Target, a DUF1320 domain-containing protein from Burkholderiales: MPYVDQAALERRYGIEEVAQRLSMLPAGGLGDIVRDATSMIDGYLASKYALPLAQVPEALVGYACAIARYKLLGDAVTENARAQYVDAVSWLRDVAAGRVVLQQVAPVPGNSPDTVVMLAPTERLFGRSGRP

Starting nanobody (VHH): QVQLQESGGGLVQPGGSLRLSCAASGFTLSNNFMRWYRQAPGEEREFVAFITPDSDFTNYADSVKGRFTISRDNGKNTLYLQMNSLKPEDTAVYFCVAYLGYGRSSWGQGTQVTVSS

Modelled complex:
């Protein structure tokens, strides 16, 4: 359900930055940031994709991290963090518009020997059909 | 309790205009992603338009671009769909949809739009 967690933030931005910002948050503050970022992302996706996503693309995780970091930095937001946030929002708008298509295929192509793995059961592969 | 009530549908000649309204209660509509969908008889529901919570981004189905405009009035807690240059293919029940977060959406009951030559 969440697209981002503390470990993902630490891998991208370093343990020290994340620890410093977490120490300045009220109790539950990271959880709120993660939920807000997740809700924002799901809001952009809802017309084109069934939620939760069956497969979360790595690009989406990266953009989710940029959104969460932007929220985590608060008053300490840098030009770099703002630019990454703007890029993430721009990408989400492209997904909502259908200019970027998220891969949503049925899993297990090699584990169901006589069951043919269909292109996505809902035919949402390129975001053209909207809802399942 | 979230409720959405559409209005403004009706019968109109091709080339005509209608403005649909969606009155929201139980939430502040300006804080939510809002959408219009439509469903023609015997067809699946089709995306029409969406607007972001801060209204700084809108998007439309290709079939309605340049003819339809989604907007909101925060003072009235109301979403609108201005439909111009209507075609018989626009005949459908139109639904207002609010994304409430956490995978949940609320749907209105729909308003019928009929474009008849």
């Amino acid at each position: 359900m969440p697209y981002v967690d503390q470990a993902a933030l630490e891998r991208r931005y370093g343990i020290e930055e994340v620890a410093q910002r977490l120490s300045m948050l009220p109790a539950g503050g990271l959880g709120d940031i993660v939920r807000d970022a997740t809700s924002m992302i799901d809001g952009y996706l809802a017309s084109k994709y069934a939620l939760p996503l069956a497969q979360v693309p790595e690009a989406l995780v990266g953009y989710a991290c940029a959104i969460a970091r932007y929220k985590l930095l608060g008053d300490a937001v840098t030009e770099n963090a703002r630019a990454q946030y703007v890029d993430a929002v721009s990408w989400l708008r492209d997904v909502a518009a259908g200019r970027v298509v998220l891969q949503q295929v049925a899993p297990v192509p090699g584990n169901s020997p006589d069951t043919v793995v269909m292109l996505a059961p809902t035919e949402r592969l390129f975001g053209r059909s909207g809802r399942p | 309790q979230v409720q959405l009530q559409e209005s403004g549908g009706g019968l109109v000649q091709p080339g005509g205009s209608l403005r649909l309204s969606c009155a929201a209660s139980g939430f502040t509509l300006s804080n939510n992603f809002m959408r219009w969908y439509r469903q023609a008889p015997g067809e699946e529901r089709e995306f029409v338009a969406f607007i972001t919570p801060d209204s700084d981004f809108t998007n439309y189905a290709d079939s309605v671009k340049g003819r339809f405009t989604i907007s909101r009035d925060n003072g009235k807690n109301t979403l609108y769909l201005q439909m111009n240059s209507l075609k018989p293919e626009d005949t459908a029940v139109y639904f207002c949809v609010a994304y409430l977060g956490y995978g949940r959406s609320s749907w209105g009951q729909g308003t019928q739009v009929t474009v008849s030559s």

Residues were numbered sequentially along each chain, without an antibody scheme. The target site comprised a helical stretch from Val34 to Ala46, another bearing Arg93, Ala96 and Ala97, and nearby loop residues such as Ser47. Initially, binder Phe33 lay against target Gly43 and Tyr44, binder Arg35 hydrogen-bonded to target Ser47 and the Gly43 backbone, and binder Asp56 formed a salt bridge with target Arg93. All structures and outcomes were computational predictions, untested by experiment.

The first candidate, p.Tyr99His with p.Gly103Ser in CDR3, was evaluated for its effect on binding, and the prediction was strongly unfavorable. Binder Tyr99 had rested on target Asp42 and Gly43, while binder Gly103 had lacked a consistent partner. The candidate could not be placed reliably on the target, and neither swap could be singled out.

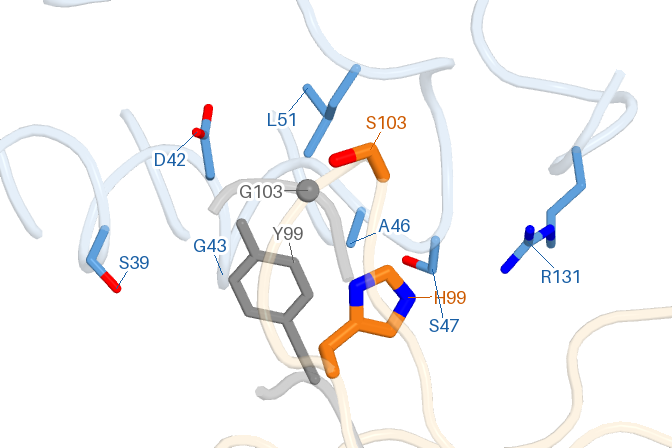
Swaps p.Tyr99His and p.Gly103Ser are overlaid on the earlier pose near target Asp42 and Gly43, with old side chains gray, new ones orange and target residues blue. In every panel, a dashed line is a polar contact in that particular model; only those that persist from model to model count as bonds in the text.

The short version for p.Tyr99Pro with p.Tyr102His: likely much worse binding. The two CDR3 tyrosines had covered target Asp42, Gly43 and Arg35, and no dependable pose emerged without them. Lost aromatic surface or a backbone constrained by proline may have been responsible.

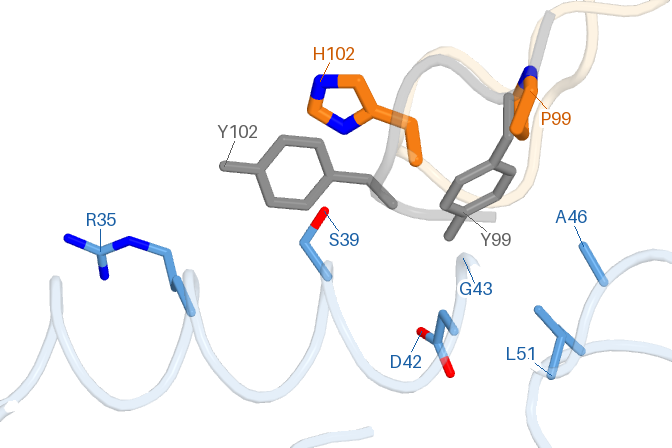
Swaps p.Tyr99Pro and p.Tyr102His are overlaid on the earlier pose near target Arg35, Asp42 and Gly43.

The predicted effect of p.Phe33Pro in CDR1 on binding was positive, and the swap was carried forward. Proline still lay against target Gly43 and Tyr44, but the binder shifted. Its Asn32 gained hydrogen bonds to target Ser39 and the Met40 backbone, its Tyr99 backbone also bonded to that serine, and its Thr52 left target Tyr44. The smaller ring plausibly let neighboring polar groups reach the helix.

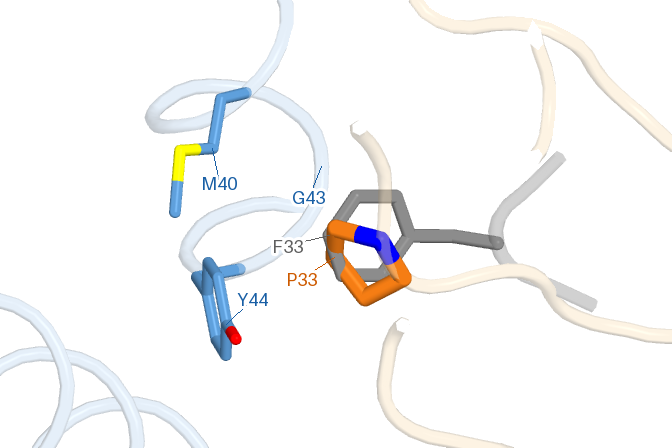
Swap p.Phe33Pro is shown with target Met40, Gly43 and Tyr44.

It seemed that p.Phe27Ile left predicted affinity far below that of the best design so far. Binder Phe27 had only grazed target Ser39, yet the candidate had no reliable placement. So faint a contact did not explain the loss; the ring may instead have supported the CDR1 conformation.

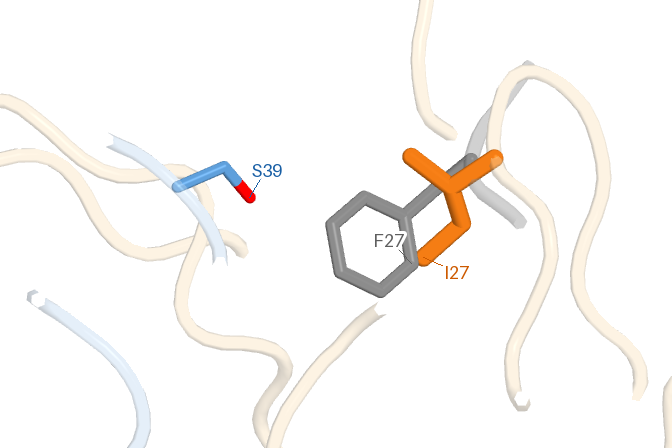
Swap p.Phe27Ile is overlaid on the earlier pose near target Ser39.

The CDR3 pair p.Tyr99His and p.Ser105Ala was evaluated next, and the binding prediction was favorable; both were retained. Like tyrosine, binder His99 contacted target Asp42, Gly43 and Ala46 and bonded through its backbone to target Ser39. Binder position 105 had no persistent contact before or after. The contacts therefore neither explained the gain nor assigned it to one swap.

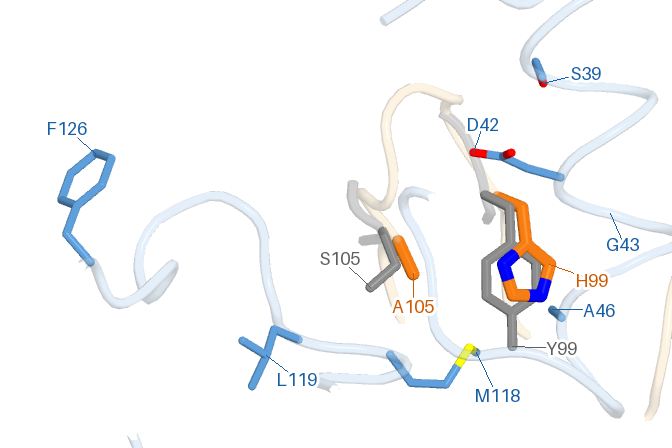
Swaps p.Tyr99His and p.Ser105Ala are shown with target Ser39, Asp42, Gly43, Ala46 and Leu119.

For p.Arg35Tyr with p.Gly103Ser, in short, much worse binding was expected. Binder Arg35 in CDR1 had hydrogen-bonded to target Gly43 and Ser47, and the binder's Gly103 backbone had by now acquired a bond to target Asp42. With both polar anchors altered, no trustworthy complex was obtained.

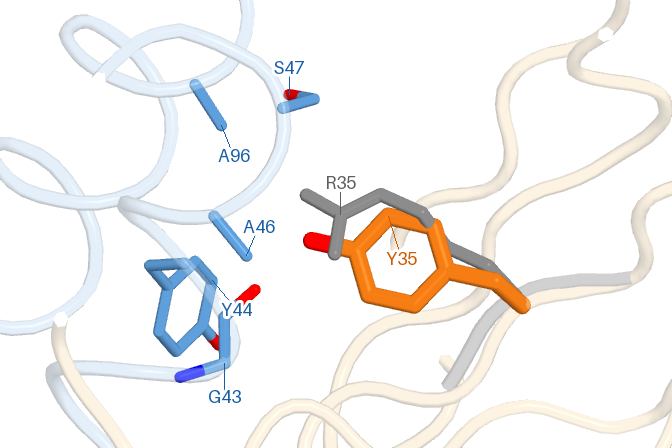
Swap p.Arg35Tyr is overlaid on the earlier pose near target Gly43 and Ser47.

The modelled effect of p.Gly103Ser alone on binding was negative. Serine kept the backbone bond to target Asp42 and added contact with target Leu51 and Pro52, but the pose changed, moving binder Tyr102 off target Thr38 and onto target Arg35. Glycine, lacking a side chain, probably allowed CDR3 to settle more comfortably.

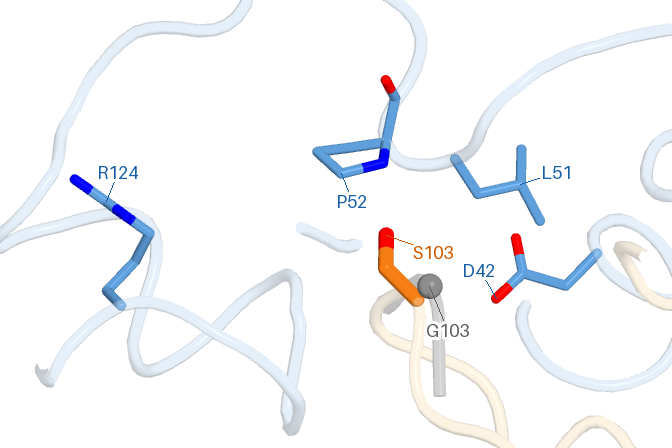
Swap p.Gly103Ser is shown with target Asp42, Leu51 and Pro52.

Combining p.Arg35Tyr with p.Phe57Tyr appeared to leave computed affinity much lower. In a shifted pose, binder Tyr35 bonded to the backbones of target Gly43 and Ser47 and pressed against both and Ala46. In CDR2, Tyr57 kept phenylalanine's contact with target Arg93 and added target Ala97. These extra contacts did not account for the decline, although a bulky ring at binder position 35 may have displaced the interface.

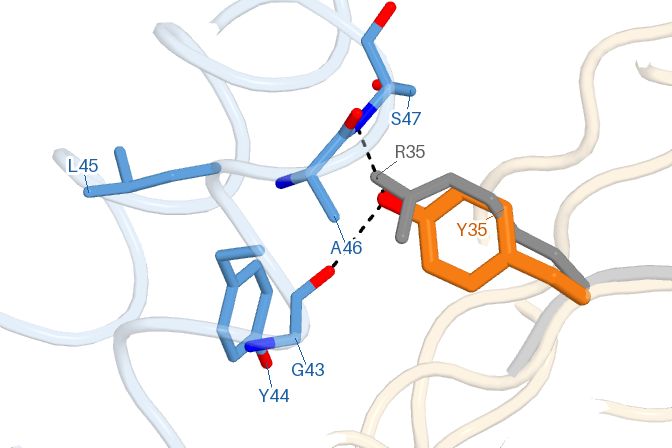
Swap p.Arg35Tyr is shown near target Gly43, Ala46 and Ser47, with the old binder overlaid on the new pose.

The reversion p.Pro33Phe was assessed for binding, and the prediction was strongly unfavorable. Binder Pro33 had nestled against target Met40, Gly43 and Tyr44, whereas the phenylalanine candidate could not be positioned with confidence. This suggested that a compact residue better suited the helix surface at that glycine.

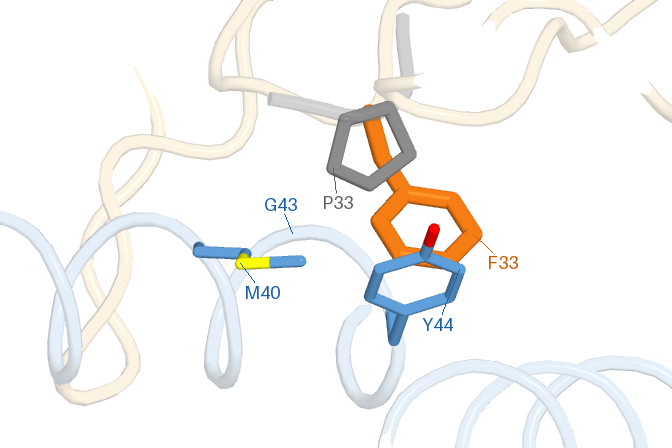
Swap p.Pro33Phe is overlaid on the earlier pose near target Met40, Gly43 and Tyr44.

The short version for p.Ala105Gly: likely worse binding. Binder Ala105 had made no lasting contact, and glycine merely brushed target Leu119 in an altered pose. The contacts offered little explanation, but added CDR3 flexibility was a possible cause.

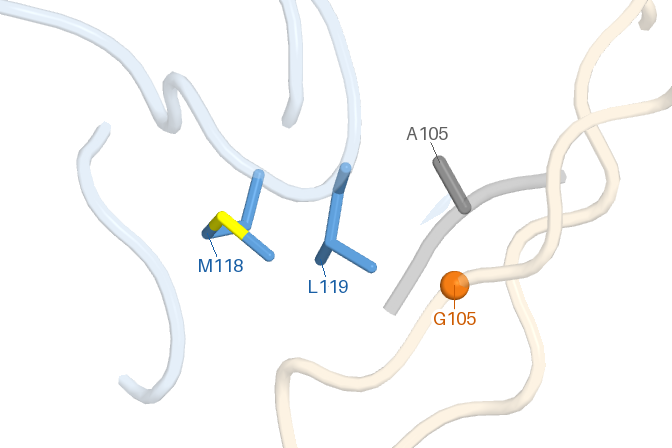
Swap p.Ala105Gly is shown with target Met118 and Leu119.

The predicted effect of p.Asn32Thr on binding was strongly negative. Binder Asn32 had linked CDR1 to target Ser39 and the Met40 backbone, and threonine yielded no credible pose. Its shorter, branched side chain presumably could not reproduce the amide's hydrogen bonds.

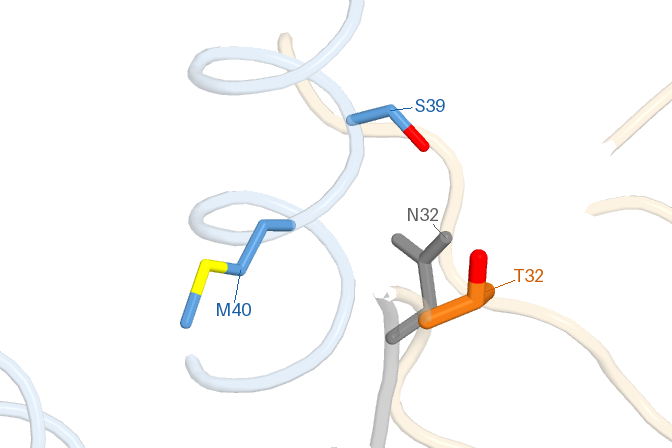
Swap p.Asn32Thr is overlaid on the earlier pose near target Ser39 and Met40.

It seemed that p.Phe57Ile with p.Val97Ala left modelled affinity much lower. Isoleucine preserved contact with target Arg93, and binder position 97 had no stable target partner in either form. The pose moved, bringing binder Arg35 against target Ala46 and binder Asp54 into a salt bridge with target Arg93. These gains left the decline unexplained; shrinking the valine may have weakened support at the base of CDR3.

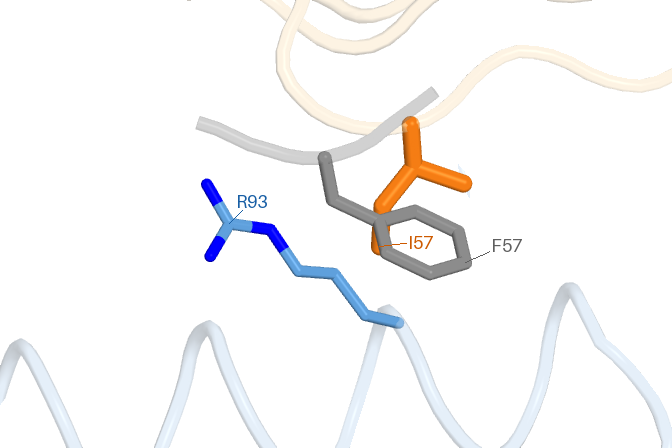
Swap p.Phe57Ile is shown with target Arg93.

The pair p.Asn32Tyr and p.Phe57Tyr was evaluated, and the computed verdict on binding was strongly unfavorable. Binder Tyr32 lost asparagine's hydrogen bonds and only skimmed target Arg35 and Ser39, while binder Tyr57 touched target Tyr44 as well as Arg93. As the binder moved, it gained some packing, but its Pro33, Arg35 and His99 lost interactions with target Tyr44, Ser47 and Ala46, respectively. The missing amide was a plausible cause, though p.Phe57Tyr was never tested alone.

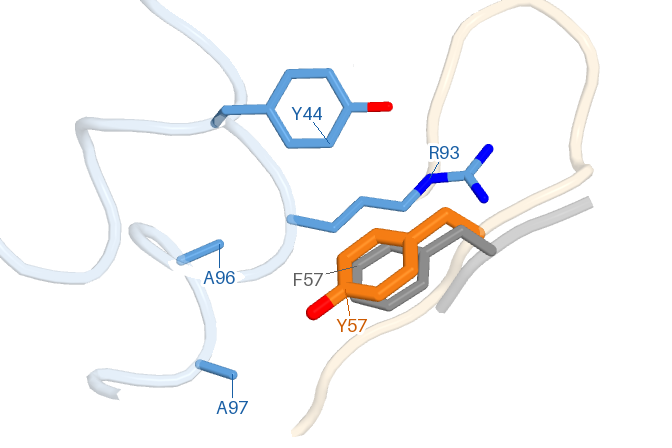
Swap p.Phe57Tyr is shown near target Tyr44 and Arg93, with the old binder overlaid on the new pose.

For p.Asn31Met with p.Arg35Lys, in brief, worse binding was expected. Binder position 31 remained peripheral, lightly touching target Met40 and Lys71 but no longer Asp36. Binder Lys35 kept the bond to the target Gly43 backbone and lost that to Ser47. New packing of binder Phe50 and Phe57 against target Ala96 and Ala97 apparently did not offset the cost of the pair.

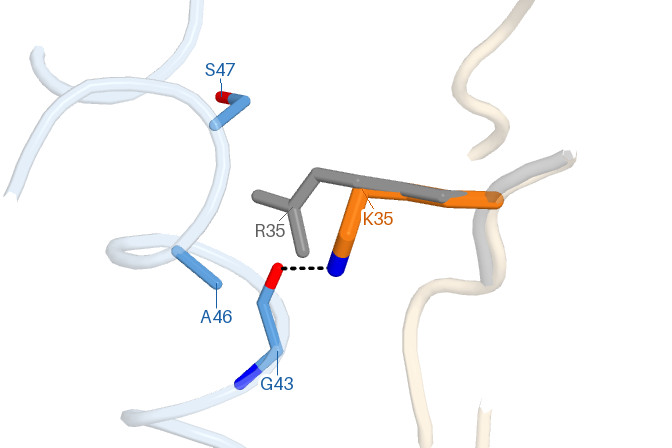
Swap p.Arg35Lys is shown near target Gly43 and Ser47, with the old binder overlaid on the new pose.

The predicted effect of p.Arg35Gln with p.Phe57Glu on binding was positive, and both swaps were kept. Binder Gln35 also bonded only to the target Gly43 backbone, so the bond to target Ser47 appeared dispensable. Binder Glu57 traded packing against target Arg93 for a salt bridge with target Arg99. In the adjusted pose, binder Phe47, Phe50 and Tyr102 gained contact with target Ser47, Ala96 and Arg35, respectively. An acid plausibly complemented the two target arginines near CDR2, but neither swap was isolated.

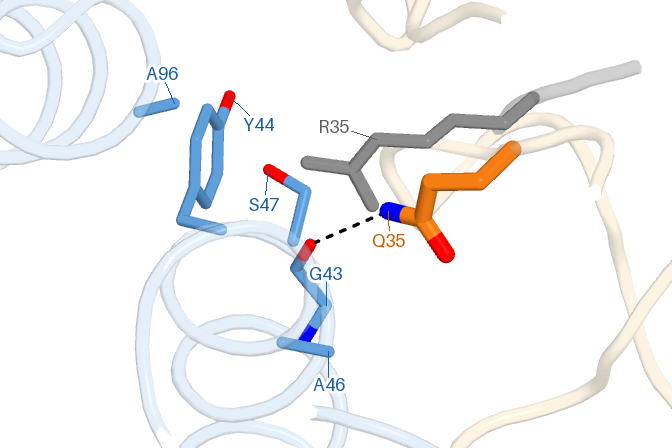
Swap p.Arg35Gln is shown with target Gly43, Ser47 and Ala96.

Applied to this new best design so far, p.Pro33Phe appeared to leave predicted affinity much lower. Phenylalanine retained contact with target Gly43 and Tyr44, added target Met40 and bonded through its backbone to target Ser39; the binder's Asn31 backbone also bonded to target Arg35. However, binder Asn32 and Gln35 lost their bonds to target Ser39 and Gly43, and binder Phe50 left target Ala96. The larger ring probably pushed its neighbors out of register.

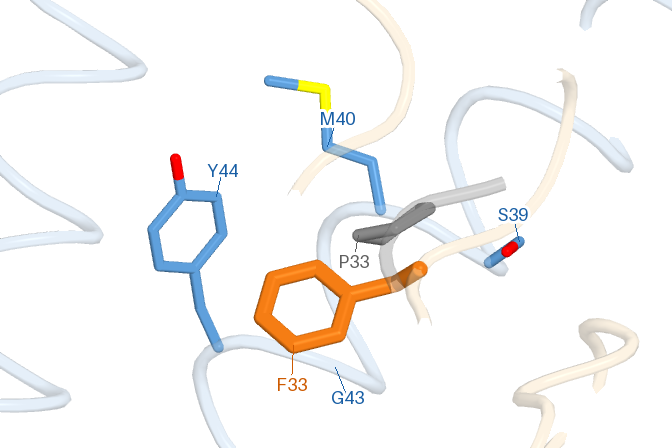
Swap p.Pro33Phe is shown near target Ser39, Met40, Gly43 and Tyr44, with the old binder overlaid on the new pose.

The best design overall carried p.Phe33Pro, p.Arg35Gln, p.Phe57Glu, p.Tyr99His and p.Ser105Ala. It was predicted to bind far better than the starting nanobody, with a confidently modelled interface.

Final sequence: QVQLQESGGGLVQPGGSLRLSCAASGFTLSNNPMQWYRQAPGEEREFVAFITPDSDETNYADSVKGRFTISRDNGKNTLYLQMNSLKPEDTAVYFCVAHLGYGRASWGQGTQVTVSS

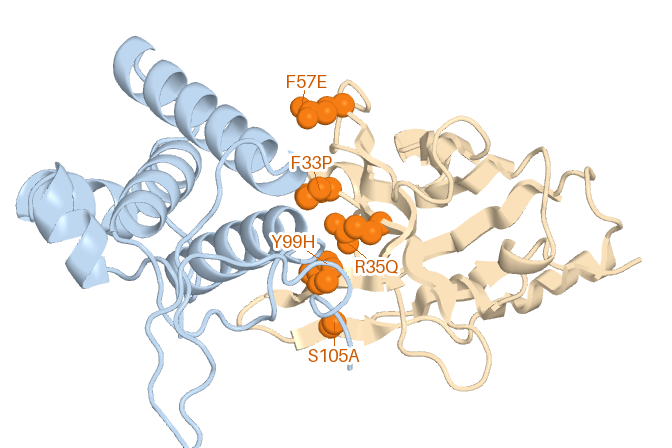
The final complex is shown with the target pale blue, the binder pale orange and side chains differing from the start as orange spheres.

Overall, the predictions favored a binder fitted closely to the target helix around Ser39 to Tyr44. In CDR1, this meant a compact Pro33, the hydrogen-bonding amide of Asn32 and a flexible donor such as Gln35 for the target Gly43 backbone. In CDR2, acidic Asp56 and Glu57 paired with target Arg93 and Arg99, while aromatic Phe50 covered target Tyr44 and Ala96. In CDR3, the His99 and Tyr102 rings supplied packing, and the Tyr102 and Gly103 backbones bonded to target Asp42. The gains from binder Gln35 with Glu57, and His99 with Ala105, were seen only as pairs. The predictions disfavored phenylalanine at binder position 33, replacement of Asn32, isoleucine at 27, serine at 103, glycine at 105 and the tested combinations containing tyrosine at 35 or 57. Additional contacts alone were a poor guide to predicted binding.